A methionine on one of the target's helices is the landmark of this site, with serines and acidic side chains nearby. The target is a lysozyme inhibitor LprI family protein from Desulfovibrionaceae, possibly a single domain of it, and the binder is a 76-residue minibinder.

Target: MRFGKWTLDICLLGSLVLLQSSLTHANPTAREELAPGFNDCISRSSSANEMRQCNAKAIQYWKDRLDKALSRTGARCEQANQPEICKKRLEQSQTAWQDYVDMMAEYVMEVNGGGSEGLVEQGAFRAEAIRAQVRILE

Starting binder: MLSREQRRFARAKLRRARDRPPDERVRVPRFVLAALRRLPPLPDEERERLRERARRGERDFTVAEYEAAIEALEAA

All structures and binding outcomes here are computer predictions, not measurements. Each trial mutates the working design, the best binder so far, and is compared with it. Residues belong to the binder unless marked as the target's.

## Trial 1

Problem: What does D19→G + R30→Y do to the starting binder?

Solution: The pair is predicted to bind better and becomes the working design. In helix 2, R30 lay against target L34 and F38 and formed a salt bridge with target E128, but sat near the like charge of target R131. Y30 keeps that packing, adds target A124 and hydrogen-bonds to E128. A neutral ring plausibly suits this partly hydrophobic patch. Position 19 makes no lasting contact, though it may contribute.

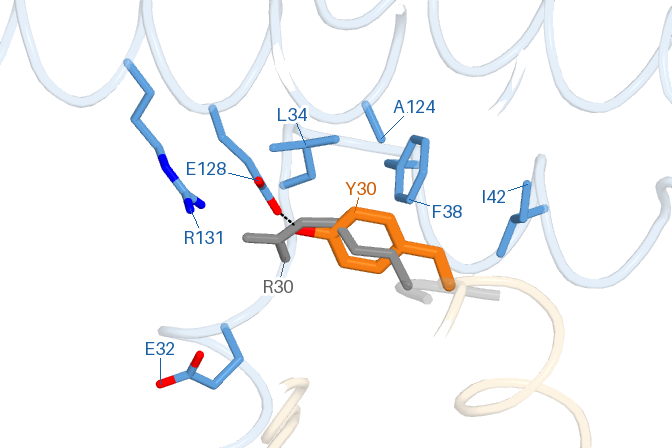
R30→Y beside target L34, F38, A124, E128 and R131, with the old side chain gray, the new one orange and target residues blue. Throughout, dashed lines are the polar contacts of just the one model drawn; the text goes by what most predictions agree on, which may be fewer bonds.

## Trial 2

Problem: How does E5→M + R20→W fare?

Solution: It is a poorer predicted binder. In helix 1, E5 hydrogen-bonded to the backbone of target A48. M5 gives up that bond and rests on target S47, A48 and M51, while W20, in a loop, only grazes target V111. The added hydrophobic bulk brings no apparent reward.

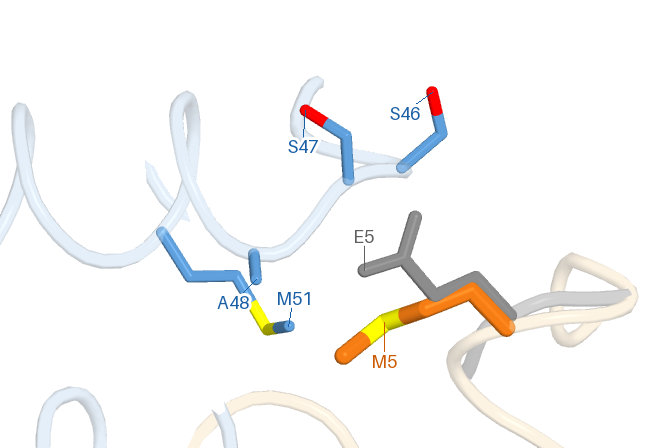
E5→M with target S47, A48 and M51.

## Trial 3

Problem: What follows from K13→F + R55→Y?

Solution: A large predicted loss follows. K13, in helix 1, donated a hydrogen bond to target N112, which phenylalanine cannot do. Position 55, in helix 3, merely trades a faint contact with target T29 for one with target R31. The missing bond is the likelier cause.

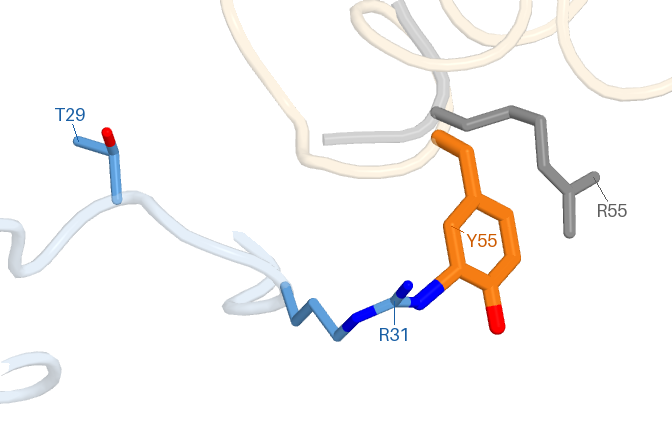
R55→Y with target T29 and R31.

## Trial 4

Problem: What is the effect of E5→D + R38→K, which preserves both charges?

Solution: The pair is predicted to destabilize the complex. The shorter D5 loses the bond to the target A48 backbone and only brushes target S46 and S47. K38, in helix 2, gains a hydrogen bond to the backbone of target S43. Keeping a charge does not guarantee keeping its contacts.

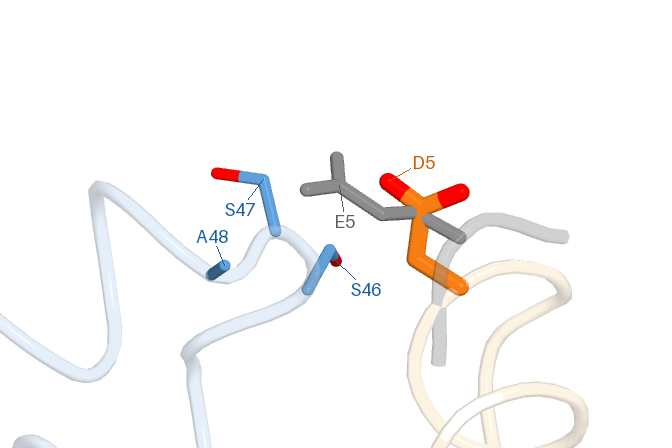
E5→D with target S46, S47 and A48.

## Trial 5

Problem: What happens with A34→R + R38→G in helix 2?

Solution: The variant is predicted to bind far worse, and no reliable pose emerges. A34 lay lightly against target I42 and S43, and R38 against S43. Arginine may be too large at 34, and glycine may loosen the helix, but both ideas are conjecture.

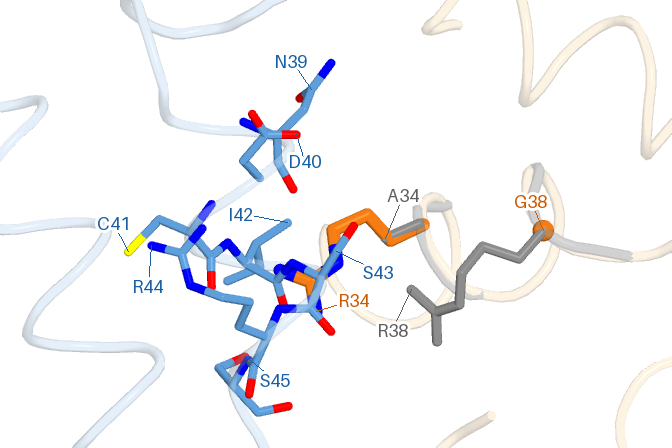
A34→R + R38→G laid onto the earlier pose, near target I42 and S43.

## Trial 6

Problem: How does R16→K + R55→L compare?

Solution: This is a predicted loss. From helix 1, R16 hydrogen-bonded to the backbone of target N112 and formed a salt bridge with target E117. K16 hardly reaches either, L55 has no lasting contact, and F9 slips off target M51. Arginine's longer, forked side chain may span partners that lysine cannot.

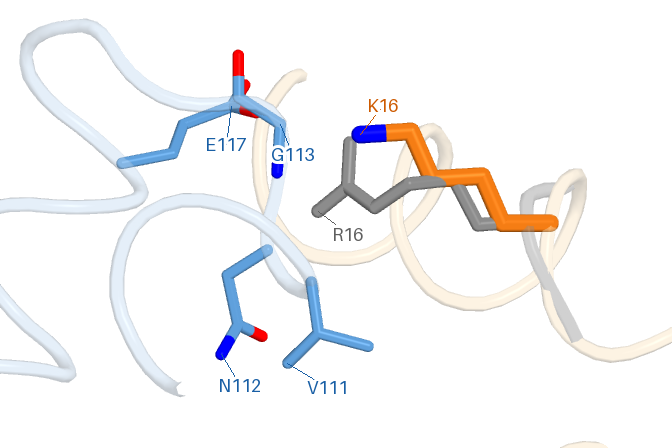
R16→K with target N112, G113 and E117.

## Trial 7

Problem: What does Q6→Y + K13→M do in helix 1?

Solution: It makes a much poorer predicted binder, whose placement is uncertain. Q6 hydrogen-bonded to the backbone of target S45 and touched target S46 and M51, while K13 bonded to target N112. Methionine cannot replace that lysine bond, and tyrosine may fit poorly where glutamine sat.

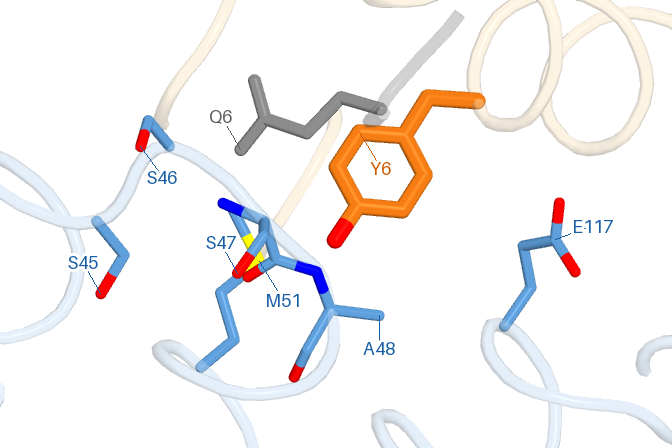
Q6→Y with target S45, S46 and M51.

## Trial 8

Problem: What comes of R27→P + F31→V?

Solution: The pair is predicted to destabilize the complex greatly. P27 loses arginine's salt bridge with target E128 and may distort its strand. V31, in helix 2, still meets target M51 but offers less surface than phenylalanine. Farther away, S3 and E5 lose their bonds to the target backbone, although K13 gains a salt bridge with target E121.

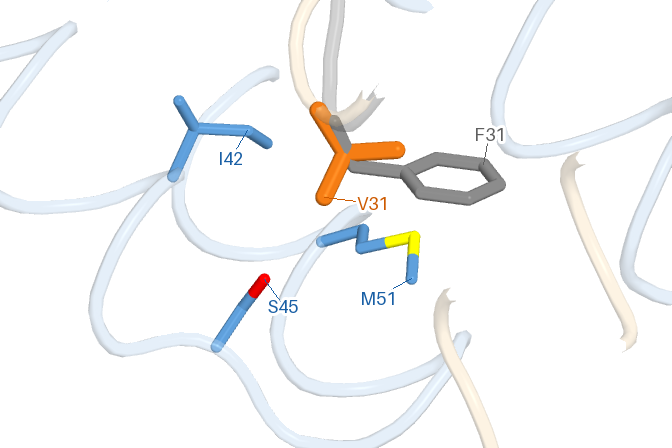
F31→V with target I42, S45 and M51.

## Trial 9

Problem: How does R27→A + F31→H fare at the same positions?

Solution: It is predicted to bind worse. A27 cannot bridge to target E128, and P29 leaves target E121, which K13 now pairs with. H31 stays against target M51, but its more polar ring may suit methionine less well than phenylalanine does.

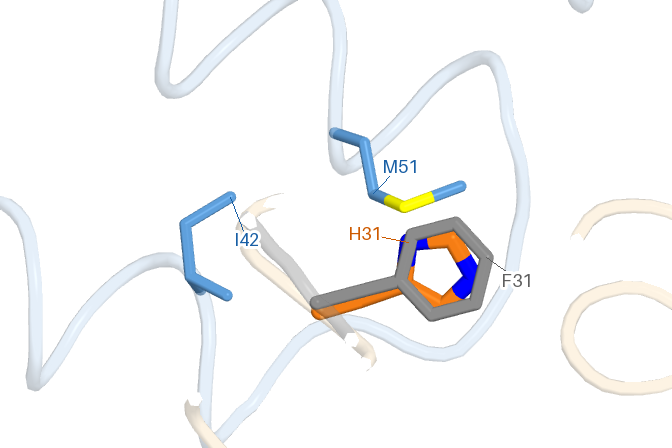
F31→H with target I42 and M51.

## Trial 10

Problem: What is the effect of R27→K + G57→N?

Solution: The result is a predicted gain, and both mutations join the working design. G57, in a loop, had no lasting contact. N57, whose amide can both donate and accept, hydrogen-bonds to target N39 and the backbone of target R31, probably driving the gain. K27 gives up the salt bridge with target E128, so that bridge appears dispensable, and its loss alone may not explain trials 8 and 9.

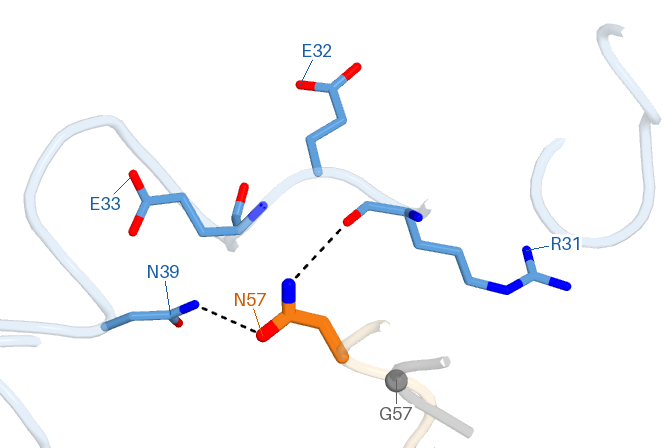
G57→N with target R31 and N39.

## Trial 11

Problem: What happens with F31→L + R37→Y in helix 2?

Solution: The variant is a far poorer predicted binder. L31 still touches target M51. R37 only skimmed target N39, I42 and S43, whereas Y37 lies against target R31 and hydrogen-bonds to it. Yet S3 and E5 lose their bonds to the target backbone, as in trial 8, hinting that the ring at 31 helps seat the binder.

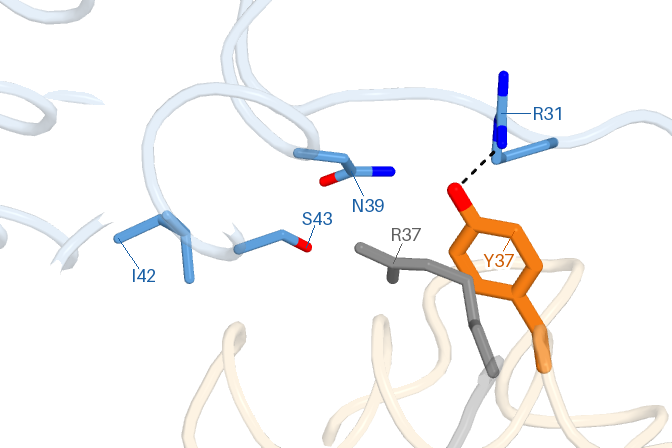
R37→Y with target R31, N39, I42 and S43.

## Trial 12

Problem: What follows from F9→Y + P29→M?

Solution: Predicted binding is far worse, with no trustworthy pose. F9, in helix 1, nestled among target M51, E117, V120 and E121, and the loop residue P29 rested on E121. An added hydroxyl may be hard to accommodate there, or the loop may need proline's rigidity.

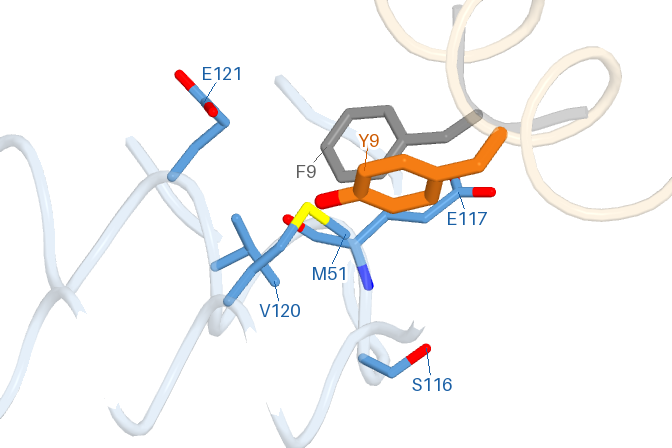
F9→Y laid onto the earlier pose, among target M51, E117, V120 and E121.

## Trial 13

Problem: How does A34→E + R59→E compare?

Solution: It brings a large predicted loss. The loop residue R59 formed salt bridges with target E121 and E128. E59 pairs with target R31 instead, but puts a negative charge near E128, where repulsion is likely. The larger E34 presses against target N39, I42 and S43, and N57 loses its bond to N39.

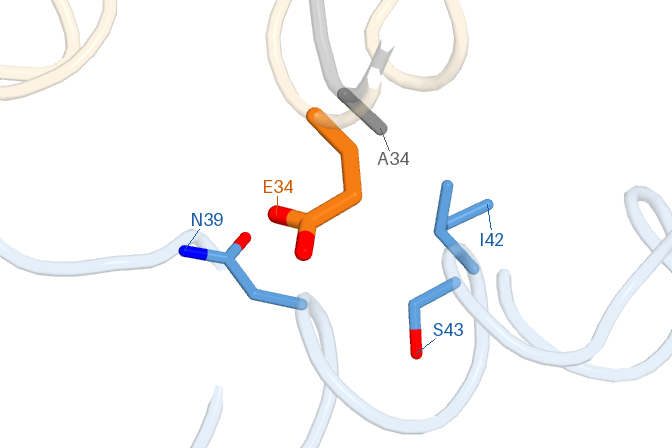
A34→E with target N39, I42 and S43.

## Trial 14

Problem: What does Y30→A + R37→Q do?

Solution: The pair is predicted to bind much worse. A30 retains only target F38, giving up target L34, A124 and the hydrogen bond to E128. Q37 gains a bond to target N39, and contacts around helix 1 rearrange. Emptying the space the ring filled is the most evident cost.

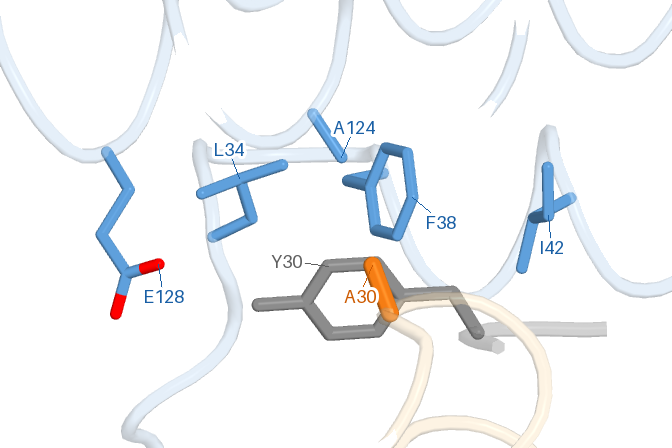
Y30→A with target L34, F38, A124 and E128.

## Trial 15

Problem: What comes of S3→F + R16→K?

Solution: The complex is predicted to be strongly destabilized, and its arrangement is unresolved. S3, in the opening loop, hydrogen-bonded to the backbone of target S46, and R16 to that of target N112. K16 also featured in the milder loss of trial 6, so bulk at 3 may add harm, though the working design has since changed.

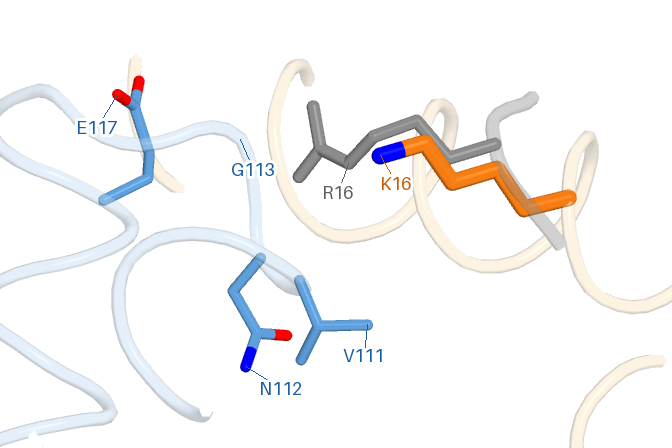
R16→K with target N112, G113 and E117.

## Trial 16

Problem: How does Y30→W + A34→S fare?

Solution: Predicted binding is about unchanged, so the working design stays. W30 keeps target L34, F38 and the hydrogen bond to E128, exchanging target A124 for E33. S34 sits lightly by target N39, I42 and S43. A different aromatic donor at 30 and another small residue at 34 seem tolerated.

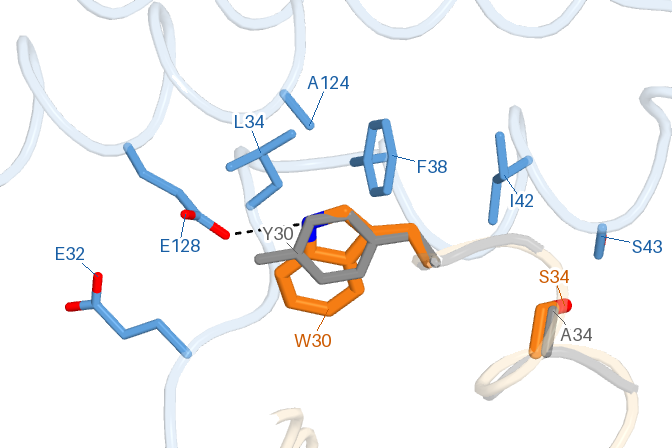
Y30→W + A34→S with target L34, F38, I42, S43 and E128.

## Trial 17

Problem: What is the effect of R16→W + R37→N?

Solution: This variant is a poorer predicted binder. W16 loses arginine's packing and backbone bond at target N112, and N37 loses the light contacts around target N39. Neither finds a lasting partner, consistent with a preference for arginine at 16.

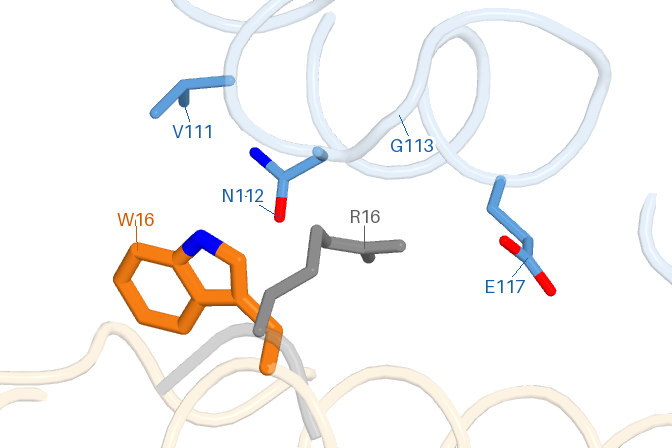
R16→W with target V111, N112 and E117.

## Trial 18

Problem: What happens with E5→T + E24→A?

Solution: The pair is predicted to stabilize the complex and is carried forward. T5 loses the bond to the target A48 backbone and only brushes target S46, A48 and M51. F9 shifts from target V120 and E121 toward A48 and S116. Position 24, in a loop, has no lasting contact before or after. These contacts do not explain the gain, but they suggest that losing E5's bond is not the whole story in trials 2 and 4.

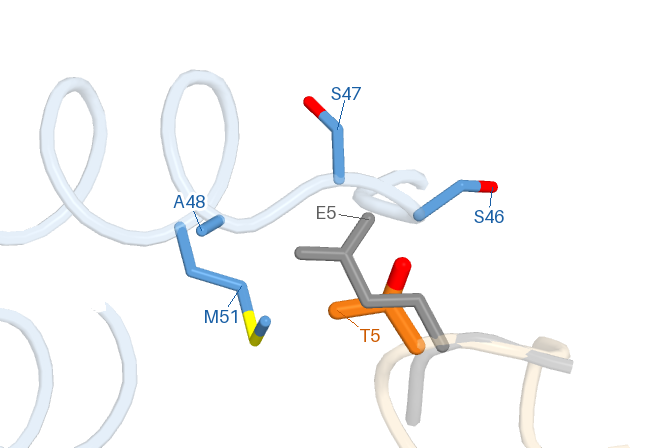
E5→T with target S46, A48 and M51.

## The final design

The best design carries E5→T + D19→G + E24→A + R27→K + R30→Y + G57→N. It is predicted to bind far better than the start, with a confidently modelled interface.

Final binder: MLSRTQRRFARAKLRRARGRPPDARVKVPYFVLAALRRLPPLPDEERERLRERARRNERDFTVAEYEAAIEALEAA

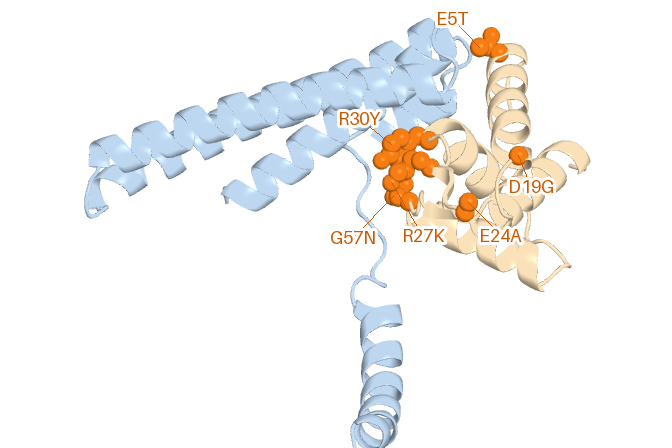
The final complex, with the target pale blue, the binder pale orange and side chains that differ from the start as orange spheres.

## What this target wants

Because mutations came in pairs, each preference is an inference. The predictions favor phenylalanines at 9 and 31 against target M51, and an aromatic hydrogen-bond donor at 30, tyrosine or tryptophan, that covers target L34 and F38 and reaches E128.

Around these, they favor polar anchors: S3 and Q6 for the backbone of target S46 and S45, K13 and R16 for target N112 and E117, and N57 for target R31 and N39. R59 supplies positive charge opposite target E121 and E128. Position 34 does best small, and P29 and the arginines at 37 and 38 are safest retained.

The predictions discourage bulky rings at 3, 6, 13 and 16, shrinking 30 or 31, large charged residues at 34, and negative charge at 59.